Editing a nanobody against CutA

The target was the divalent-cation tolerance protein CutA: MSGTVWIVQTTLSGEMNEAEVGMWCQSIIDSNLAACVDIKRTNSVYRWEGEIHNTPEWNIQMRTSESKKGELISKIKSEHSYDVPAIFWWAADSTKEYYDWVQG

The starting nanobody, numbered sequentially along its chain, was: QVQLQESGGGLVQPGGSLRLSCAASGFTSSTRLMSWVRQAPGEGREWVSSIFPKTGSTFYAKSVKGRFTIARDNVKNTLYLLMDSLKSDDTAVYYCAKYDSKGRHATLSWGQGTQVTVSS

The predicted pose of the binder on its target:
């Protein structure tokens, strides 16, 4: 039997220090809003004011329950280095044991 | 238009305290994050503490947690770092930094730094 885990993802500015990002992520865990947070370095290509940028960023992927998802999204939005942050979420099937762990 | 000016550094004995200040004329609603960063001679920059001005949420490096306090005075538009229980390892130039953002674009601004020396 499987269960549904919610994936919530954002990108933080690459100008943020790795330790700073780590503590930002820990605050989400300490608030009991996600069971796990993955941190990856990435590069984003985008156009801004007529110019193409290739900029390092932090890709932050979180695993949470349906009951916590809304508050998690609100916290990410309120504590973000970008004015218009990229915040995505989607449902994923999971093994029952992992689902049970994410639920608490 | 935005100038970050640190002050309050100096020479202090181990176990002592200092309060650093960062005056940021021209702070705007675009400022999303404010930070203290330090650099000891011959070393890279080390993140110390950050505050999100919108929520007041604060974050600390493990090496300073429980000893340092970041705070913001909204009336004076000033960022502070209260440093207690100072150790020789805290000797560094301390910089204040701020993040501004519009849309998906962000910029980082730095001050000139203030020297903190912890020596017996």
């Amino acid at each position: 039997m499987s269960g549904t885990v919610w994936i919530v993802q954002t990108t933080l500015s690459g100008e943020m220090n790795e330790a700073e990002v780590g503590m930002w992520c820990q605050s989400i865990i300490d608030s009991n809003l996600a069971a796990c947070v993955d941190i990856k370095r990435t590069n984003s290509v985008y156009r801004w004011e007529g110019e193409i940028h290739n900029t390092p960023e932090w890709n932050i992927q979180m695993r949470t329950s349906e009951s916590k998802k809304g508050e998690l999204i609100s916290k990410i939005k309120s504590e973000h280095s970008y004015d218009v942050p990229a915040i995505f979420w989607w449902a994923a099937d999971s093994t029952k044991e992992y689902y049970d762990w994410v639920q608490g | 238009q935005v100038q970050l000016q640190e002050s309050g550094g100096g020479l202090v004995q181990p176990g002592g305290s200092l309060r650093l200040s960062c005056a940021a004329s021209g702070f705007t609603s675009s400022t999303r994050l404010m930070s203290w960063v330090r650099q000891a001679p011959g070393e890279g920059r080390e993140w110390v503490s950050s505050i999100f001005p919108k929520t007041g949420s604060t974050f600390y490096a493990k090496s300073v947690k429980g000893r340092f306090t970041i705070a913001r005075d909204n009336v004076k538009n000033t960022l502070y770092l209260l440093m207690d229980s100072l150790k020789s390892d805290d000797t560094a130039v301390y910089y204040c930094a701020k993040y501004d953002s519009k849309g998906r674009h962000a910029t980082l601004s730095w001050g000139q730094g203030t020297q903190v020396t912890v020596s017996s």

Nothing was measured in a lab; every structure and every effect on binding was predicted by a model.

The first mutant put histidine in place of the nanobody's Ser35 and threonine in place of Ser101. Ser35 had hydrogen-bonded to CutA's Glu20, while Ser101, in the CDR3 loop, lay against the target's Tyr82 and Asp83 and bonded to the latter's backbone. The mutant was expected to bind far less tightly than the parent sequence, the best design so far. It had no reliable docking position, and although crowding was plausible, neither edit could be singled out.

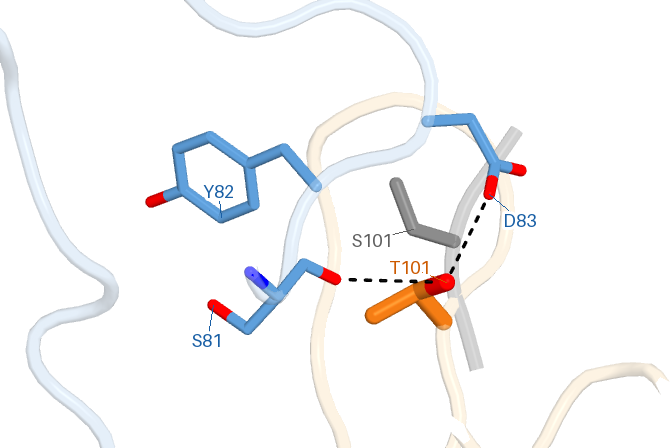
Threonine in place of Ser101, with the old side chain gray, the new one orange, and CutA's Ser81, Tyr82 and Asp83 blue. Each close-up shows one of several predicted models, with close polar atoms joined by dashes; the text counts only contacts that most of the models share.

Next came valine alone in place of Ser101, beside the same target residues. Predicted affinity decreased sharply, and the model could not place the nanobody with confidence. Valine branches close to the backbone and lacks serine's hydroxyl, so it may have fitted poorly in a tight, polar spot.

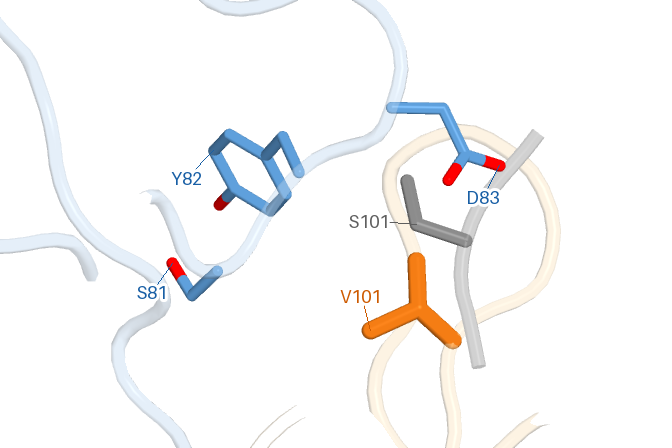
Valine in place of Ser101, near CutA's Ser81, Tyr82 and Asp83.

Proline went in place of Arg104, a CDR3 residue that had formed a salt bridge with CutA's Glu57. Compared with the parent sequence, this mutant showed a gain in predicted affinity, and the edit was kept. Pro104 rested against the target's Tyr46 and Trp48, suggesting that nonpolar contact with these rings was worth more than the charge pair.

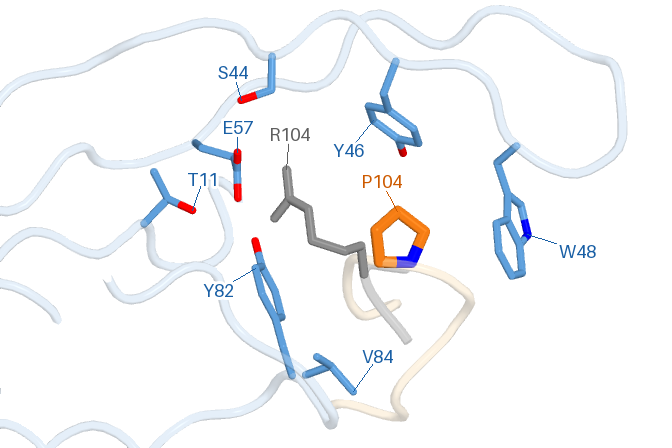
Proline in place of Arg104, near CutA's Tyr46, Trp48 and Glu57.

In CDR1, leucine was tried in place of Arg32, which had a salt bridge to CutA's Asp83 and hydrogen bonds to the backbone of its His80 and Tyr82. Modelling suggested that this loosened binding greatly. No convincing complex emerged, perhaps because leucine offers neither a charge nor side-chain hydrogen bonds.

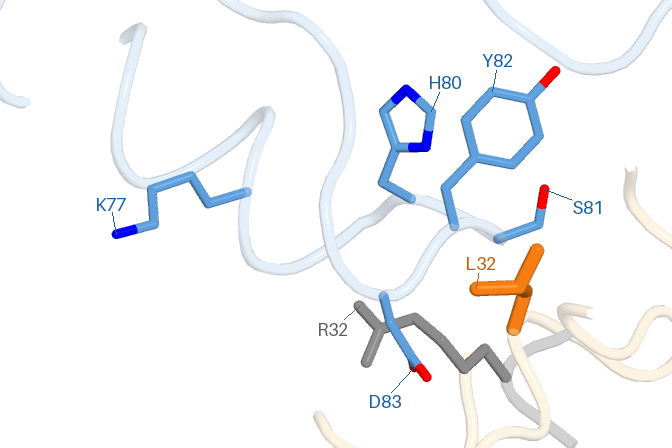
Leucine in place of Arg32, overlaid on the parent's pose near CutA's His80, Tyr82 and Asp83.

Another mutant combined asparagine in place of that same Arg32 with leucine in place of Thr55, a CDR2 residue touching CutA's Ser78. With these edits, binding was predicted to be much poorer, and the docking was uncertain. Short, neutral asparagine probably could not do arginine's job, though the leucine may also have contributed.

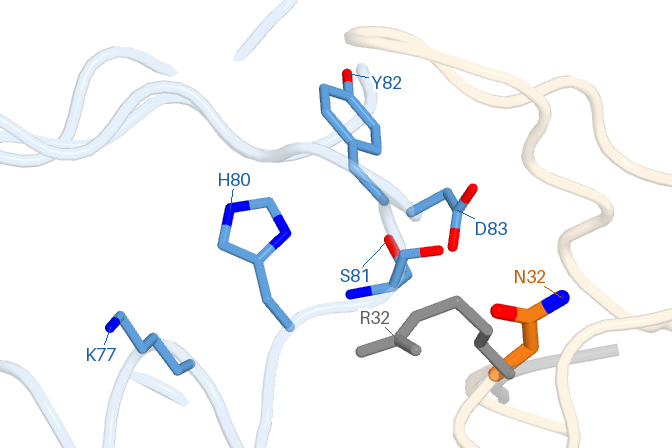
Asparagine in place of Arg32, near CutA's His80, Tyr82 and Asp83.

Glycine then went in place of Ser101, which at this stage touched and hydrogen-bonded to CutA's Asp83. Computed affinity stood above that of the parent sequence, and the edit was carried forward. Gly101 only grazed the target's Ser81, Tyr82 and Asp83, while the nanobody's Thr55 gained a hydrogen bond to CutA's Glu79. Room or backbone freedom apparently mattered more here than the hydroxyl.

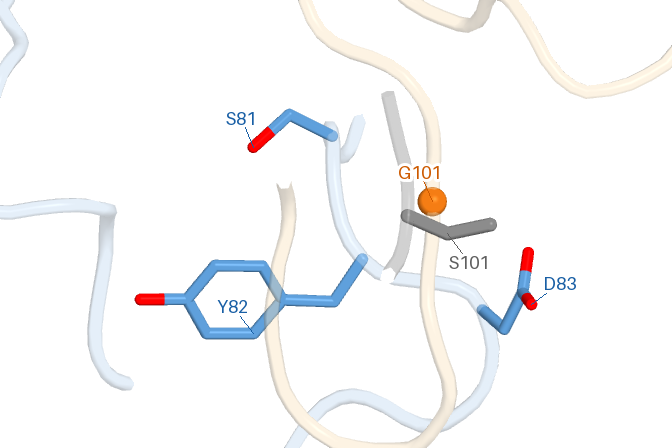
Glycine in place of Ser101, near CutA's Ser81, Tyr82 and Asp83.

The next edits were tyrosine in place of Arg32, still paired with CutA's Asp83, and lysine in place of Thr55, which met the target's Ser78 and Glu79. This mutant was expected to bind less tightly than the parent sequence. The nanobody shifted, leaving Tyr32 without a lasting contact and Lys55 touching only Ser78. Losing the salt bridge was a likely cause, but the edits were not tested separately.

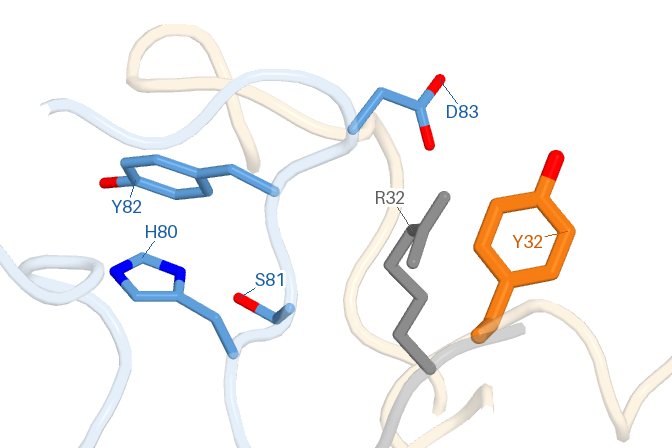
Tyrosine in place of Arg32, near CutA's Ser81, Tyr82 and Asp83.

Arginine was tried in place of Gly101, which skimmed the CutA loop from Ser81 to Asp83. Predicted affinity fell steeply, with no dependable bound arrangement. Arginine can pair with aspartate, but there was probably too little room for it here.

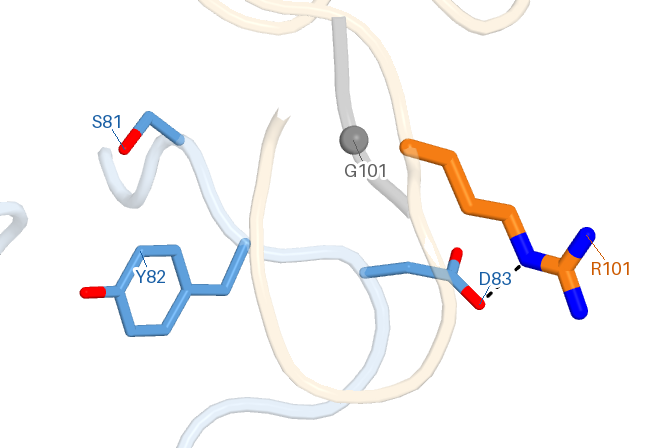
Arginine in place of Gly101, near CutA's Ser81, Tyr82 and Asp83.

Histidine in place of Leu33, in CDR1, came together with isoleucine in place of Thr55. Leu33 had touched CutA's Met16 and Ser81, and Thr55 had lain against its Ser78 and hydrogen-bonded to its Glu79. The mutant showed a gain in computed affinity and became the parent sequence. His33 kept leucine's contacts and added hydrogen bonds to the target's Glu20 and Ser81, although the nanobody's Ser35 lost its bond to Glu20. Ile55 kept threonine's neighbours without the hydrogen bond. Histidine's polar ring may have suited this partly polar patch, but either edit could have driven the gain.

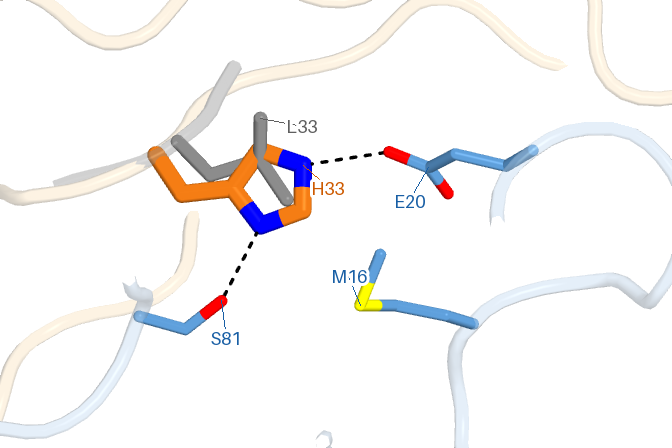
Histidine in place of Leu33, near CutA's Met16, Glu20 and Ser81.

In CDR2, histidine went in place of Ser50, another hydrogen-bond partner of CutA's Glu20. The model suggested much looser binding and settled on no clear complex. The ring may have been too bulky for a site that held a small hydroxyl.

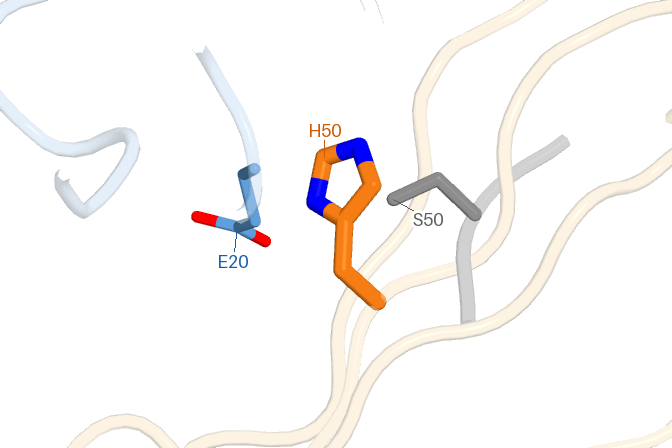
Histidine in place of Ser50, near CutA's Glu20.

Methionine was tried in place of Pro104, which leaned on CutA's Trp48. With this edit, binding was predicted to be comparable, and proline stayed. Met104 touched the target's Trp48 and Val84, so proline's rigid ring did not seem essential.

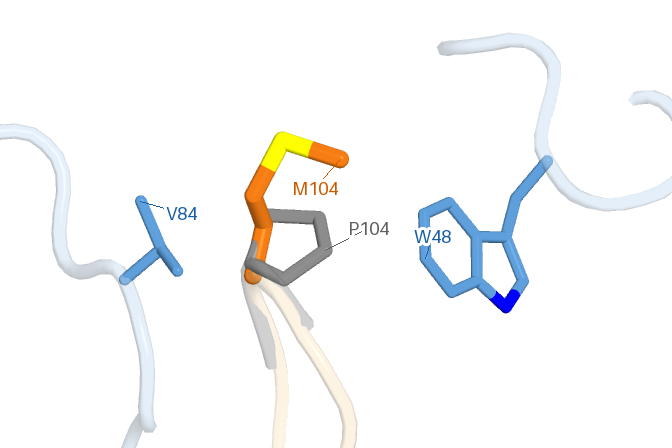
Methionine in place of Pro104, near CutA's Trp48 and Val84.

The following mutant had lysine in place of His33 and histidine in place of Gly103. His33 had bonded to CutA's Glu20 and Ser81, while Gly103, in CDR3, made backbone-to-backbone hydrogen bonds with its Asp83 and Val84. Predicted affinity stood far below that of the parent sequence. Lys33 formed a salt bridge with Glu20, but His103 lost the backbone bonds and merely brushed the target's Tyr46 and Tyr82. The new charge pair apparently could not offset the contacts lost at both sites.

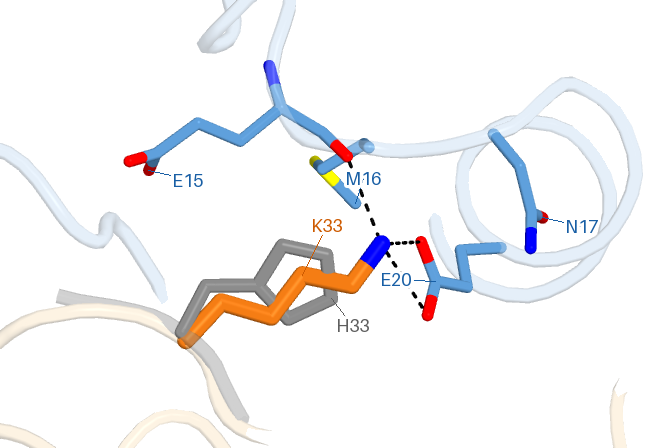
Lysine in place of His33, with the parent overlaid on the new pose near CutA's Met16 and Glu20.

Arginine then went in place of Ser50, changing a hydrogen-bond partner of CutA's Glu20. The mutant was expected to bind far less tightly, and it could not be docked reliably. As with histidine here, size probably outweighed any attraction to the glutamate.

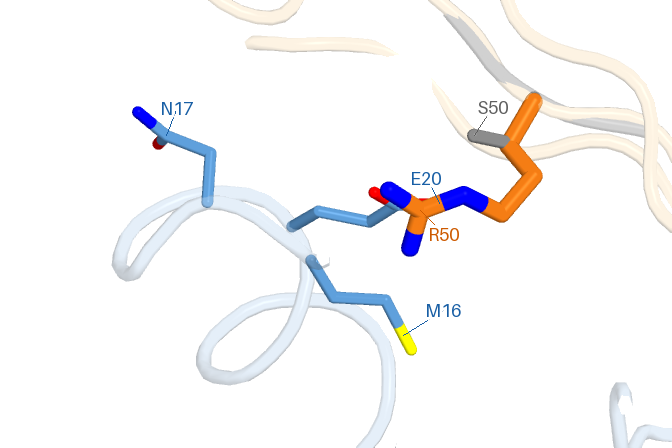
Arginine in place of Ser50, overlaid on the parent's pose near CutA's Met16, Asn17 and Glu20.

Isoleucine was put in place of Pro104, against CutA's Trp48. Computed affinity was maintained, and the parent sequence was retained. Ile104 lay against the target's Tyr46 and Trp48, consistent with an aromatic patch that accepted several nonpolar shapes.

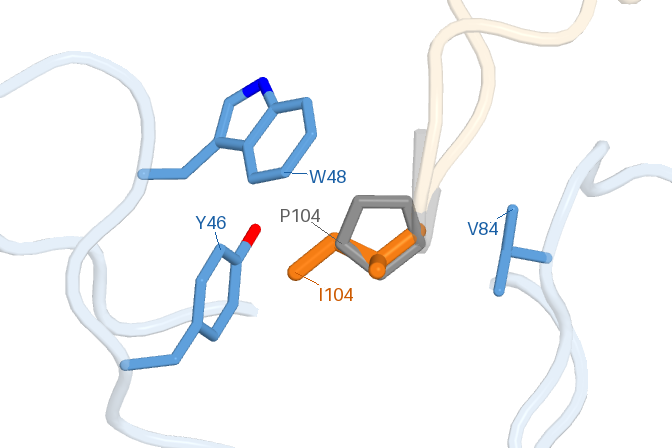
Isoleucine in place of Pro104, near CutA's Tyr46, Trp48 and Val84.

Leucine in place of Gly101 was paired with arginine in place of Lys102. Both old residues had made only glancing contact with CutA, Gly101 at Ser81 and Asp83, and Lys102 at Trp48, Glu49 and Asp83. The mutant showed a large loss of predicted affinity and gave no trustworthy complex. Bulk at position 101 would fit the earlier results, though Arg102 was never tested alone.

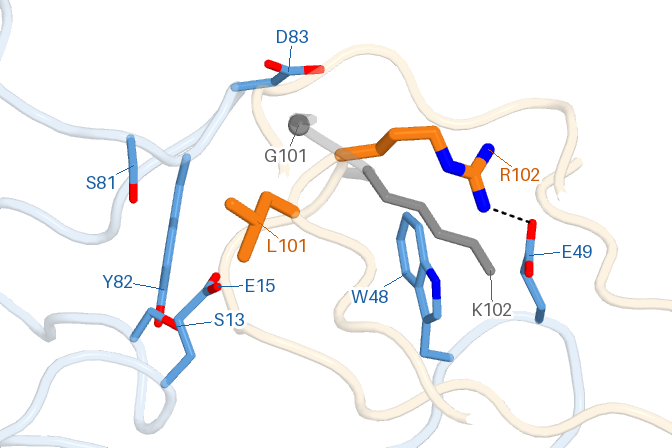
Leucine in place of Gly101 and arginine in place of Lys102, near CutA's Trp48, Glu49, Ser81 and Asp83.

Alanines went in place of both Gly103 and His105. Gly103 had held the backbone of CutA's Asp83 and Val84, while His105 hydrogen-bonded to its Tyr46 and touched its Glu57 and Tyr82. Modelling suggested that binding loosened greatly, and the nanobody's position was unresolved. An added methyl may have disturbed the backbone pairing, losing the histidine ring may have removed useful contacts, or both.

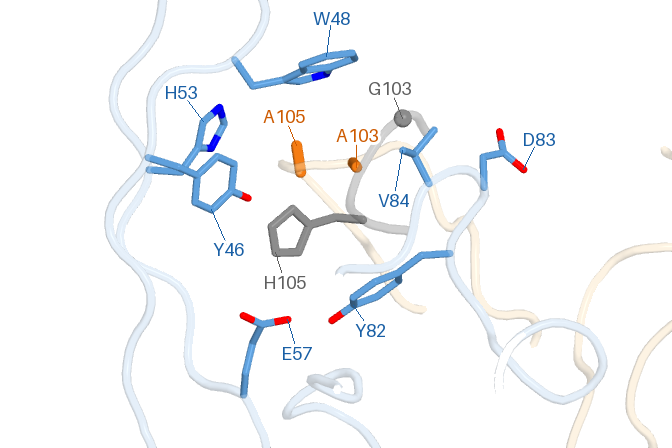
Alanines in place of Gly103 and His105, overlaid on the parent's pose near CutA's Tyr46, Glu57, Tyr82, Asp83 and Val84.

Lysine was tried alone in place of His33, which touched CutA's Met16 and bonded to its Glu20 and Ser81. With this edit, binding was predicted to be much poorer, so lysine was harmful even with Gly103 intact. No well-defined complex appeared. A flexible, charged chain may have been unable to pack as compact leucine and histidine had.

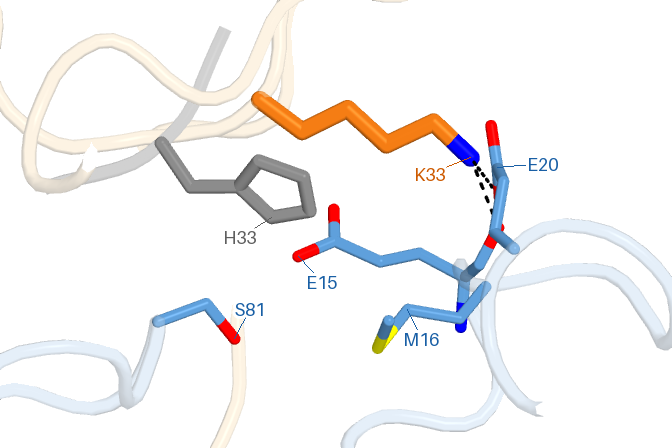
Lysine in place of His33, near CutA's Met16, Glu20 and Ser81.

The best design carried His33, Ile55, Gly101 and Pro104, and was predicted to bind far better than the starting nanobody, with a confidently modelled interface: QVQLQESGGGLVQPGGSLRLSCAASGFTSSTRHMSWVRQAPGEGREWVSSIFPKIGSTFYAKSVKGRFTIARDNVKNTLYLLMDSLKSDDTAVYYCAKYDGKGPHATLSWGQGTQVTVSS

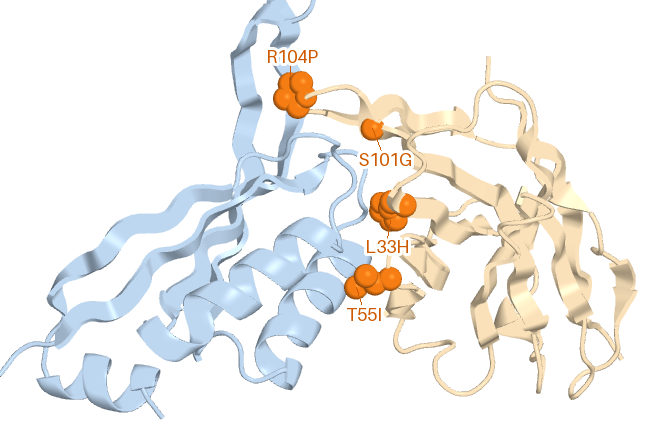
The final complex, with CutA pale blue, the nanobody pale orange, and side chains that differ from the start as orange spheres.

Against CutA, the predictions favored a binder that fitted closely along the target's loop from Ser81 to Val84. That meant arginine at position 32 to meet Asp83, glycine at 101 to leave room, and probably glycine at 103 for backbone pairing. Around CutA's Glu20, they favored a small serine at 50 and histidine at 33, the latter gained together with isoleucine at 55. Against CutA's Trp48, they favored a nonpolar residue at 104, where proline, methionine and isoleucine served about equally, with the binder's His105 bonding to the target's Tyr46 nearby.

The binder's aromatic Trp47, Phe52 and Phe59 covered the target helix around Met23 and Trp24, although no edit tested them. The predictions argued against replacing Arg32, adding bulk at 50 or 101, and placing a long, positively charged side chain at 33 or 50 simply because a target glutamate lay close by.